# Redesigning a nanobody against an ankyrin repeat protein

The target was an ankyrin repeat domain-containing protein from Enterobacterales.

Target sequence: MKKLIILFIMLFSALPMQGCEKKMNYEAKNYFKGKNLEVAKIISDGDRNLLKKEISAMSKMELNLKAKEDMTLLFWAILNSMDDNATPERLNIITDLVKAGADPLQPRDKGKSSPAEFVMKASRGVWIRAMLDGGLNPNAKDRTYNEPIVFESRYAPNNDSLKVMLDYGVDKNIKNSLGQTLLMSAFLSSSFEQVKLLLEKGAEPNPVDDSGLSMITIVNREIKDSKEGSEYNSECKVILALMKEHGAG

Starting nanobody, numbered sequentially along its chain: QVQLQESGGGLVQAGGSLRLSCAASGSTLSDMMVGWYRQAPGKEREQVAGIFRRFFIHYADSVKGRFTISRDNDTVYLQMNSLKPEDTAVYYCAANKDPFNFREDDMDYWGQGTQVTVSS

Structure prediction before any mutation:
């Protein structure tokens, strides 16, 4: 009796008070057919053990099949792990899919983001971590433009995904197609907290892009051309001092 | 079917702030990617920010740190701080049924736009 009462109380007290599990517009039948519909329903249920069994028999072609609206099993797993559904079980399903051959860099039609690029822009690093645990190379480049996926962190509202990439050993000095490092790119976008983080983590403090333009030149120009005493001018002076502290110029 | 209406535009001095709102009629925005776009005179339209749900938010390089996109279920907001003359543009709200489309592709629905003018 006491054990049953305790279990009953714990079950009721553990029930969510808010309607956290909703989103009727995202039903698997609206996107997938055949075998992939069965697998997508397993992903929706969050049944990791059954998923691992089912995907072990699937080819990489089947795992990466594009359904209606360019939905894939990997994107489906991301969608089903959003918001309050970012549980260890559902994040591990993403890892399992990547391990089995679901491609986090798979191009979408018309320049739409790959799964890895999409999650790099998130305000939490749990999704990119799940892909990295699945075997995604932190130095990977997108397959459409050959740009390092870590540059998508510039569009994120914070540095959480970037911190995860750094923890997994991304090349701190990897260059985009303009020869810019992420440090230089972050300064040009006024992402000053990202600049400070990259310097703290040992990024090259005075990169030079493909046009021969150095970051120290850009920063000095911004100090000269901005209003003395402004917040922007003061931030640029802080950045210059940090760059010099870390070995620039 | 879905109709988007922007509001909150106007004239502001450099360094000032404005808050834009985007509301939908005929449907809900809660399961759509919603973006703000802008077009300055003589320039191509560019993405400013996008949001899906709570945790998938992104910004253009030119506005990161100054602009904040946010939402309740049916209304999406763009808080614009530290405005500069180069922010002068018509600002458009747009929505896409494909929640994974954050790029400058054809959006499913567009608002009519709201003028933002930043004076020196």
């Amino acid at each position: 009796m006491k054990k049953l009462i305790i279990l009953f109380i714990m079950l009721f007290s553990a029930l969510p008070m808010q309607g956290c599990e909703k989103k009727m517009n995202y039903e698997a039948k609206n996107y997938f057919k055949g075998k992939n519909l069965e697998v997508a329903k397993i992903i929706s249920d969050g049944d990791r053990n059954l998923l691992k069994k089912e995907i072990s028999a699937m080819s990489k072609m089947e795992l990466n099949l594009k359904a209606k609206e360019d939905m894939t099993l990997l994107f489906w797993a991301i969608l089903n792990s959003m918001d309050d559904n970012a549980t260890p079980e559902r994040l591990n399903i993403i890892t399992d899919l990547v391990k089995a051959g679901a491609d986090p860099l798979q191009p979408r039609d018309k320049g739409k983001s790959s799964p890895a690029e999409f999650v790099m822009k998130a305000s939490r690093g749990v999704w990119i971590r799940a892909m990295l645990d699945g075997g995604l190379n932190p130095n990977a480049k997108d397959r459409t433009y050959n740009e390092p996926i870590v540059f998508e962190s510039r569009y994120a509202p914070n540095n959480d995904s970037l911190k995860v990439m750094l923890d997994y050993g991304v090349d701190k000095n990897i260059k985009n197609s303009l020869g810019q490092t992420l440090l230089m790119s972050a300064f040009l976008s006024s992402s000053f907290e990202q600049v400070k983080l990259l310097l703290e983590k040992g990024a090259e403090p005075n990169p030079v892009d493909d046009s021969g333009l150095s970051m120290i030149t850009i920063v000095n120009r911004e100090i000269k051309d901005s209003k003395e005493g402004s917040e922007y001018n003061s931030e640029c002076k802080v950045i210059l001092a940090l760059m010099k502290e870390h070995g620039a110029g | 079917q879905v109709q988007l209406q922007e509001s909150g535009g106007g004239l502001v001095q450099a360094g000032g702030s404005l808050r834009l709102s985007c509301a939908a009629s005929g449907s809900t925005l809660s399961d759509m990617m919603v973006g703000w776009y802008r077009q300055a005179p003589g320039k191509e339209r560019e993405q400013v920010a996008g949001i899906f749900r709570r945790f998938f938010i992104h910004y253009a390089d030119s506005v990161k740190g100054r602009f904040t996109i946010s939402r309740d279920n049916d209304t999406v907001y763009l808080q614009m701080n530290s405005l500069k003359p180069e922010d002068t543009a018509v600002y458009y709200c747009a929505a896409n049924k494909d929640p994974f489309n954050f790029r400058e592709d054809d959006m499913d629905y567009w608002g009519q736009g709201t003028q933002v003018t930043v004076s020196s």

Nothing was measured in a laboratory: every structure and outcome was a computed prediction.

## 1. Phe100Trp

In predicted binding, the Phe100Trp design was impaired relative to the start. Phe100, in the binder's CDR3 loop, had rested against a hydrophobic patch formed by the target's Met71, Phe75, Leu79, Met82 and Phe118. With tryptophan, the binder could not be placed reliably on the target. The larger ring may have been too bulky for the patch, and Phe100 was retained.

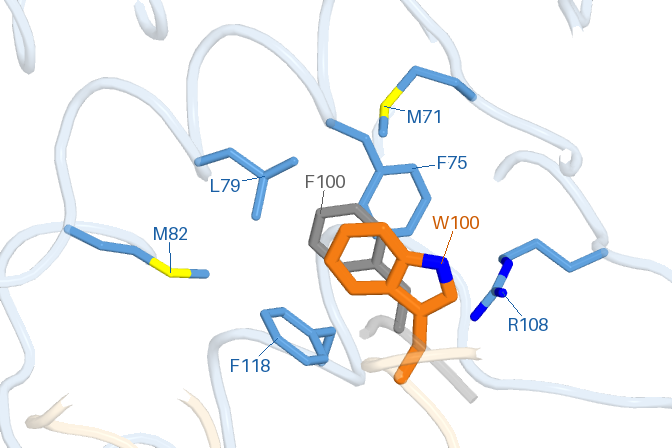
Phe100Trp, with the old side chain in gray, the new one in orange, and target residues including Met71, Phe75, Leu79 and Phe118 in blue. Here and below, any dashes link polar atoms that lie close in one sampled model; only those that persist from model to model count as bonds in the text.

## 2. Phe100Ile

The prediction was that Phe100Ile weakened binding, and again no dependable arrangement of the complex emerged. Isoleucine is hydrophobic, but it is branched and shorter than phenylalanine. Together with the tryptophan result, this suggested that the patch required a particular size and shape as well as nonpolar character. The starting design remained the running best.

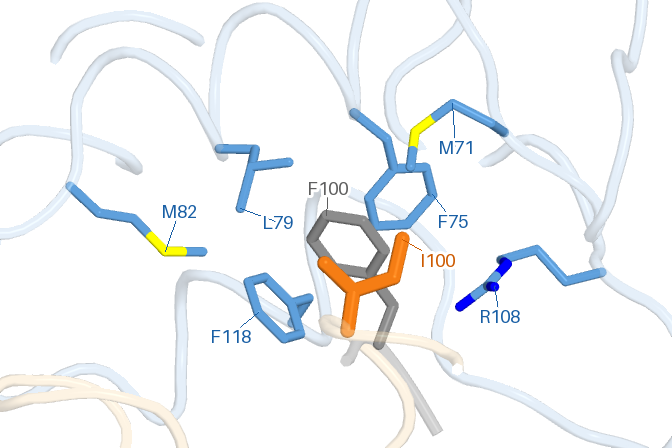
Phe100Ile beside the target's Met71, Phe75, Leu79, Met82 and Phe118.

## 3. Phe52Asp

With Phe52Asp in place, the binder was expected to hold the target more loosely. Phe52, in CDR2, had lain against the target's Leu79 and Met82, whereas the aspartate design had no trustworthy placement. Burying a carboxylate against nonpolar side chains strips away its water without supplying a polar partner, which could explain the loss. The change was discarded.

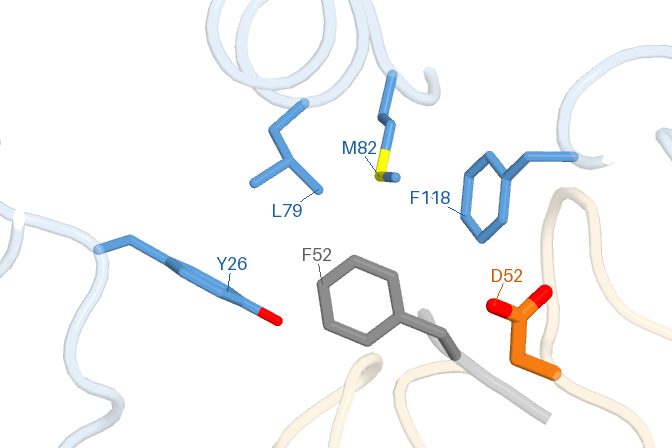
Phe52Asp with the target's Tyr26, Leu79, Met82 and Phe118.

## 4. Arg103Lys

The Arg103Lys design was predicted to associate with the target less readily than the running best. Arg103, in CDR3, had leaned against the target's Lys112, but the new complex was too uncertain for contacts to be assigned. Since the positive charge was preserved, the reach or flat guanidinium group of arginine may have mattered. Arg103 stayed.

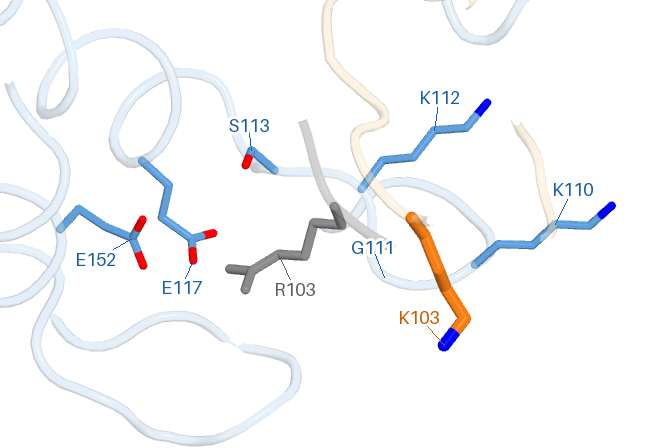
Arg103Lys laid onto the earlier design's pose, with target residues including Lys110, Gly111, Lys112 and Ser113.

## 5. Arg54Lys

Computed binding strength for Arg54Lys appeared higher than for the running best. Arg54, in CDR2, had formed a salt bridge with the target's Asp84. Lys54 instead lay against the neighboring Asp83, in a target loop, and hydrogen-bonded to it through the binder's backbone. The shorter side chain may have let CDR2 settle more comfortably against that loop. This design became the running best.

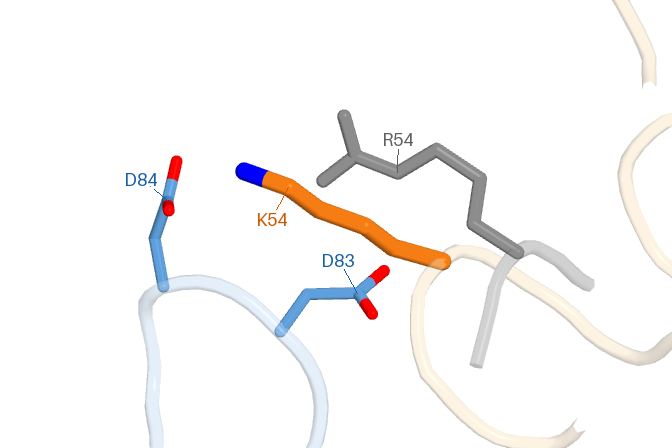
Arg54Lys beside the target's Asp83 and Asp84.

## 6. Phe55Arg

As far as modelled binding went, Phe55Arg was a setback. Phe55, in CDR2, had touched the target's Asp83, Arg124 and Trp127, while its backbone hydrogen-bonded to Ser123. The arginine design gave no reliable binding geometry. A long, positive side chain may have been poorly tolerated near the target's Arg124, despite the acidic Asp83 nearby. The change was dropped.

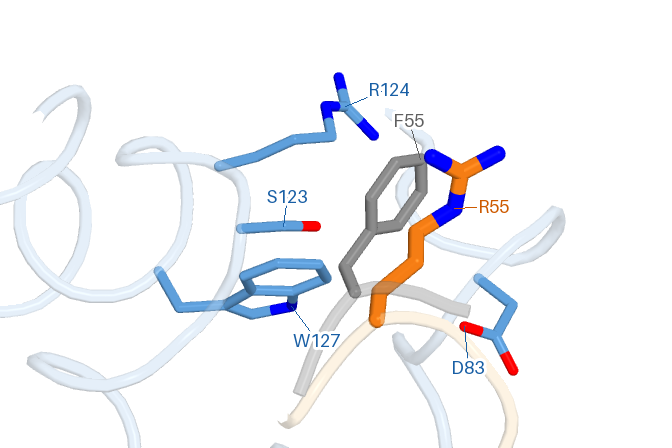
Phe55Arg with the target's Asp83, Ser123, Arg124 and Trp127.

## 7. Phe55Ser

Phe55Ser was predicted to strengthen binding. Serine gave up the contact with the target's Arg124 but preserved the backbone bonding to Ser123 and the contact with Trp127. It also hydrogen-bonded to the target's Asp83 through both its hydroxyl and its backbone.

Elsewhere, the binder's Arg53 gained a hydrogen bond to the backbone of target Leu79 and a contact with Met82, while the binder's Asp31 parted from target Asn25. A small, neutral, polar residue probably suited this site better than either phenylalanine or arginine. Ser55 was carried forward with Lys54.

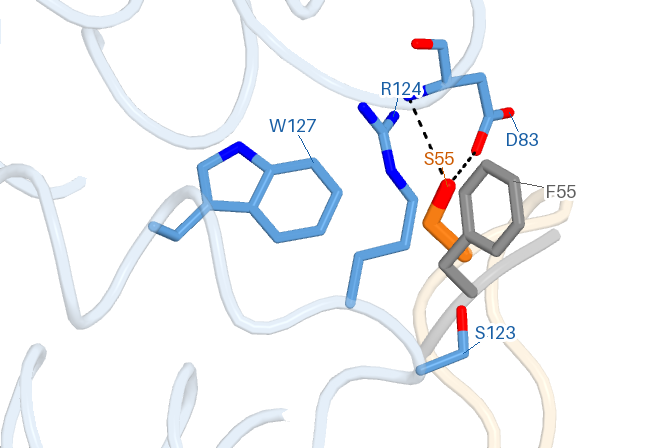
Phe55Ser among the target's Asp83, Ser123, Arg124 and Trp127.

## 8. Thr28Asp

Once Thr28Asp was introduced, the binder was expected to bind about as before. Neither residue at this CDR1 position made a persistent contact with the target. The binder's Asp31 recovered its hydrogen bond and packing with target Asn25, to no evident benefit, which suggested that this interaction contributed little. The running best kept Thr28.

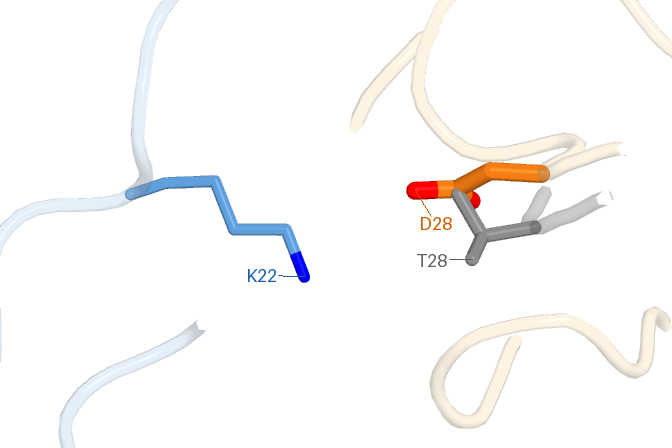
Thr28Asp shown with the target's Lys22.

## 9. Phe56Ala

The Phe56Ala design was modelled as associating far less readily than the running best. Phe56, in CDR2, had nestled among the target's Met82, Phe118, Val119, Ala122 and Trp127, whereas alanine reached only Phe118. The binder's Arg53 also lost touch with target Met82, although the backbone of its Phe100 gained a hydrogen bond to target Arg108. Removing the ring most likely left a hydrophobic pocket unfilled, and Phe56 was kept.

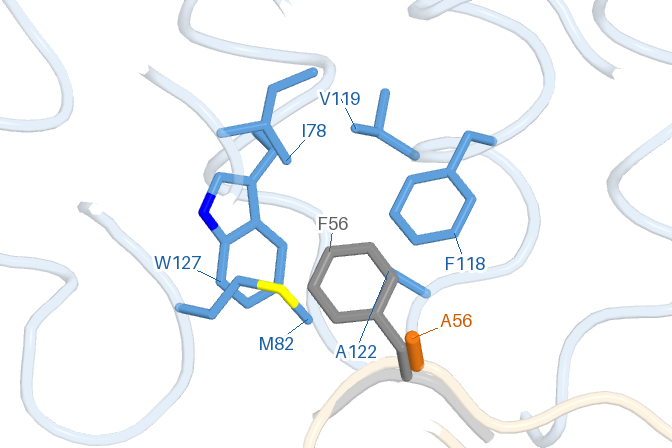
Phe56Ala with the target's Ile78, Met82, Phe118, Val119, Ala122 and Trp127.

## 10. Asp31Tyr

Predicted binding strength for Asp31Tyr fell below that of the running best. This CDR1 position kept its backbone hydrogen bond to the target's Tyr26, but its packing moved from Tyr26 to Asn25. The binder's Arg53 exchanged its bond to the backbone of target Leu79 for a salt bridge with Asp83, and the binder's Asn101 and Asp106 both lost contact with target Lys112. With the effects so scattered, the contacts pointed to no single cause. Asp31 remained.

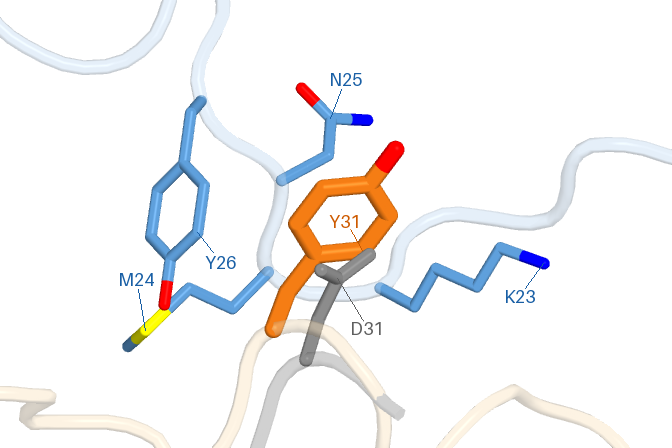
Asp31Tyr beside the target's Lys23, Met24, Asn25 and Tyr26.

## 11. Ile57Met

In computed binding, the Ile57Met design was improved. Both side chains at this CDR2 position rested on the target's Pro157. The binder's Arg103 gained a contact with target Gly111, while its Asn101 contact and Asp106 salt bridge with target Lys112 disappeared. Flexible, unbranched methionine may have fitted the proline ring better, although the contacts did not clearly explain the gain. Met57 joined Lys54 and Ser55 in the running best.

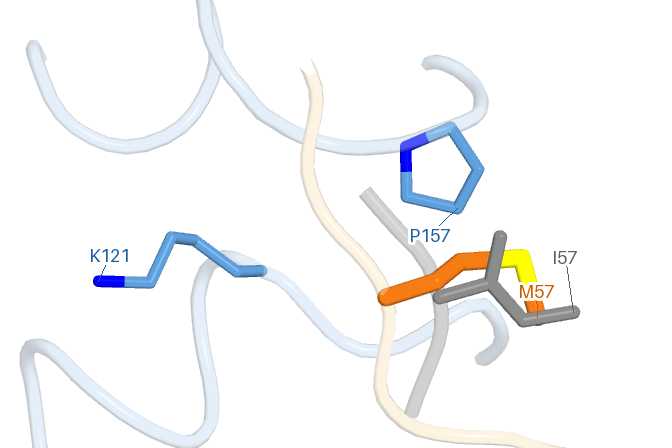
Ile57Met with the target's Lys121 and Pro157.

## 12. Arg53Ser

The prediction for Arg53Ser was a large weakening of binding. Arg53, in CDR2, had hydrogen-bonded to the backbone of the target's Leu79 and lain against Met82. Serine bonded to target Asp83 instead, and the binder shifted on the target.

New contacts formed with the target's Lys22, Met24 and Asp84, but the binder's Lys54, Met57 and His58 lost their respective interactions with target Asp83, Pro157 and Lys121. The long arginine had probably helped hold CDR2 in register, and it was retained.

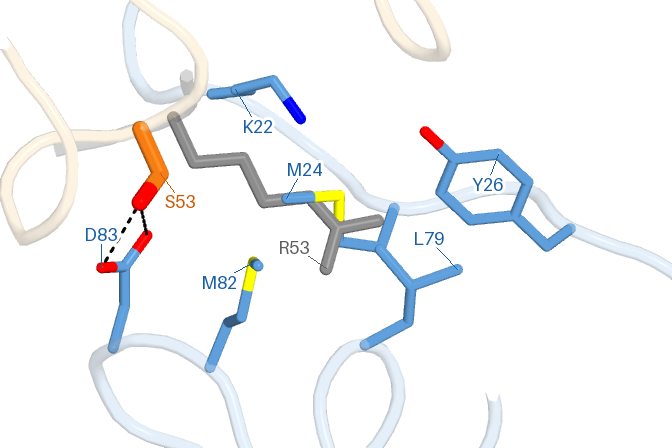
Arg53Ser with the target's Lys22, Met24, Tyr26, Leu79, Met82 and Asp83.

## 13. His58Asn

Carrying His58Asn, the binder was predicted to grip the target less tightly. His58, in CDR2, had touched both Lys121 and Tyr155 of the target, while asparagine kept only Tyr155. The smaller amide apparently could not span the surface covered by the imidazole ring. The change was not kept.

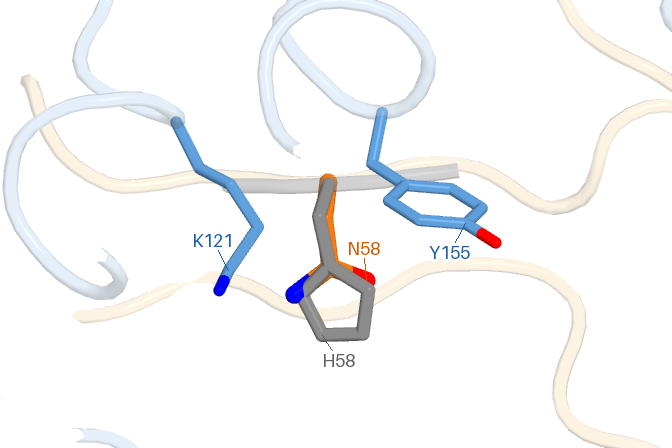
His58Asn beside the target's Lys121 and Tyr155.

## 14. Phe52Leu

Modelled binding strength for Phe52Leu appeared lower than for the running best, in which Phe52 contacted the target's Tyr26, Leu79 and Met82. Leucine kept Met82 and reached Phe118, but lost Tyr26 and Leu79. Since both leucine and aspartate fell short here, the broad aromatic ring seemed to offer more than hydrophobicity alone. Phe52 stayed.

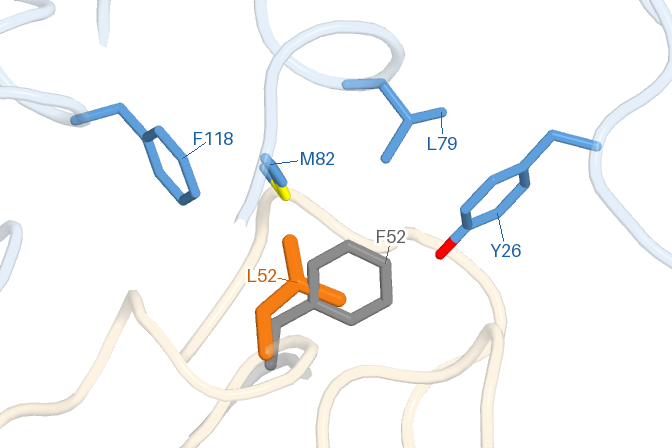
Phe52Leu among the target's Tyr26, Leu79, Met82 and Phe118.

## The final design and the target's preferences

The best design overall was Arg54Lys/Phe55Ser/Ile57Met, with all of its changes in CDR2. It was predicted to bind far better than the starting nanobody, and its interface was modelled with confidence.

Final sequence: QVQLQESGGGLVQAGGSLRLSCAASGSTLSDMMVGWYRQAPGKEREQVAGIFRKSFMHYADSVKGRFTISRDNDTVYLQMNSLKPEDTAVYYCAANKDPFNFREDDMDYWGQGTQVTVSS

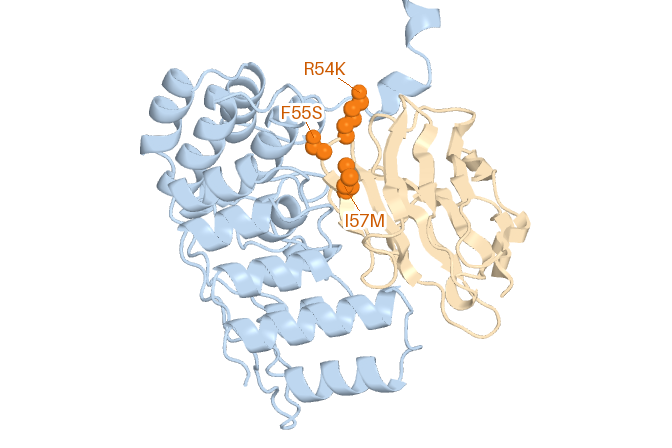
The whole final complex, with the target in pale blue, the binder in pale orange and the Arg54Lys/Phe55Ser/Ile57Met side chains as orange spheres.

The predictions favored phenylalanine at binder positions 52, 56 and 100, covering the largely helical, hydrophobic target surface around Leu79, Met82 and Phe118. Beside this core, they favored a long arginine at 53 to reach the target's backbone, lysine at 54, and a small, polar serine at 55 to engage the target's Asp83 and Ser123. Flexible methionine at 57 suited the target's Pro157, histidine at 58 spanned its Lys121 and Tyr155, and arginine was preferred to lysine at binder position 103.

The predictions argued against resizing the core rings, placing an acid at binder position 52, shortening 53 or 58, and introducing arginine at 55 or tyrosine at 31. Salt bridges to the target's Asp84 and Lys112 appeared dispensable. What the predictions favored for this target was a closely fitted aromatic core, bordered by hydrogen bonds from CDR2.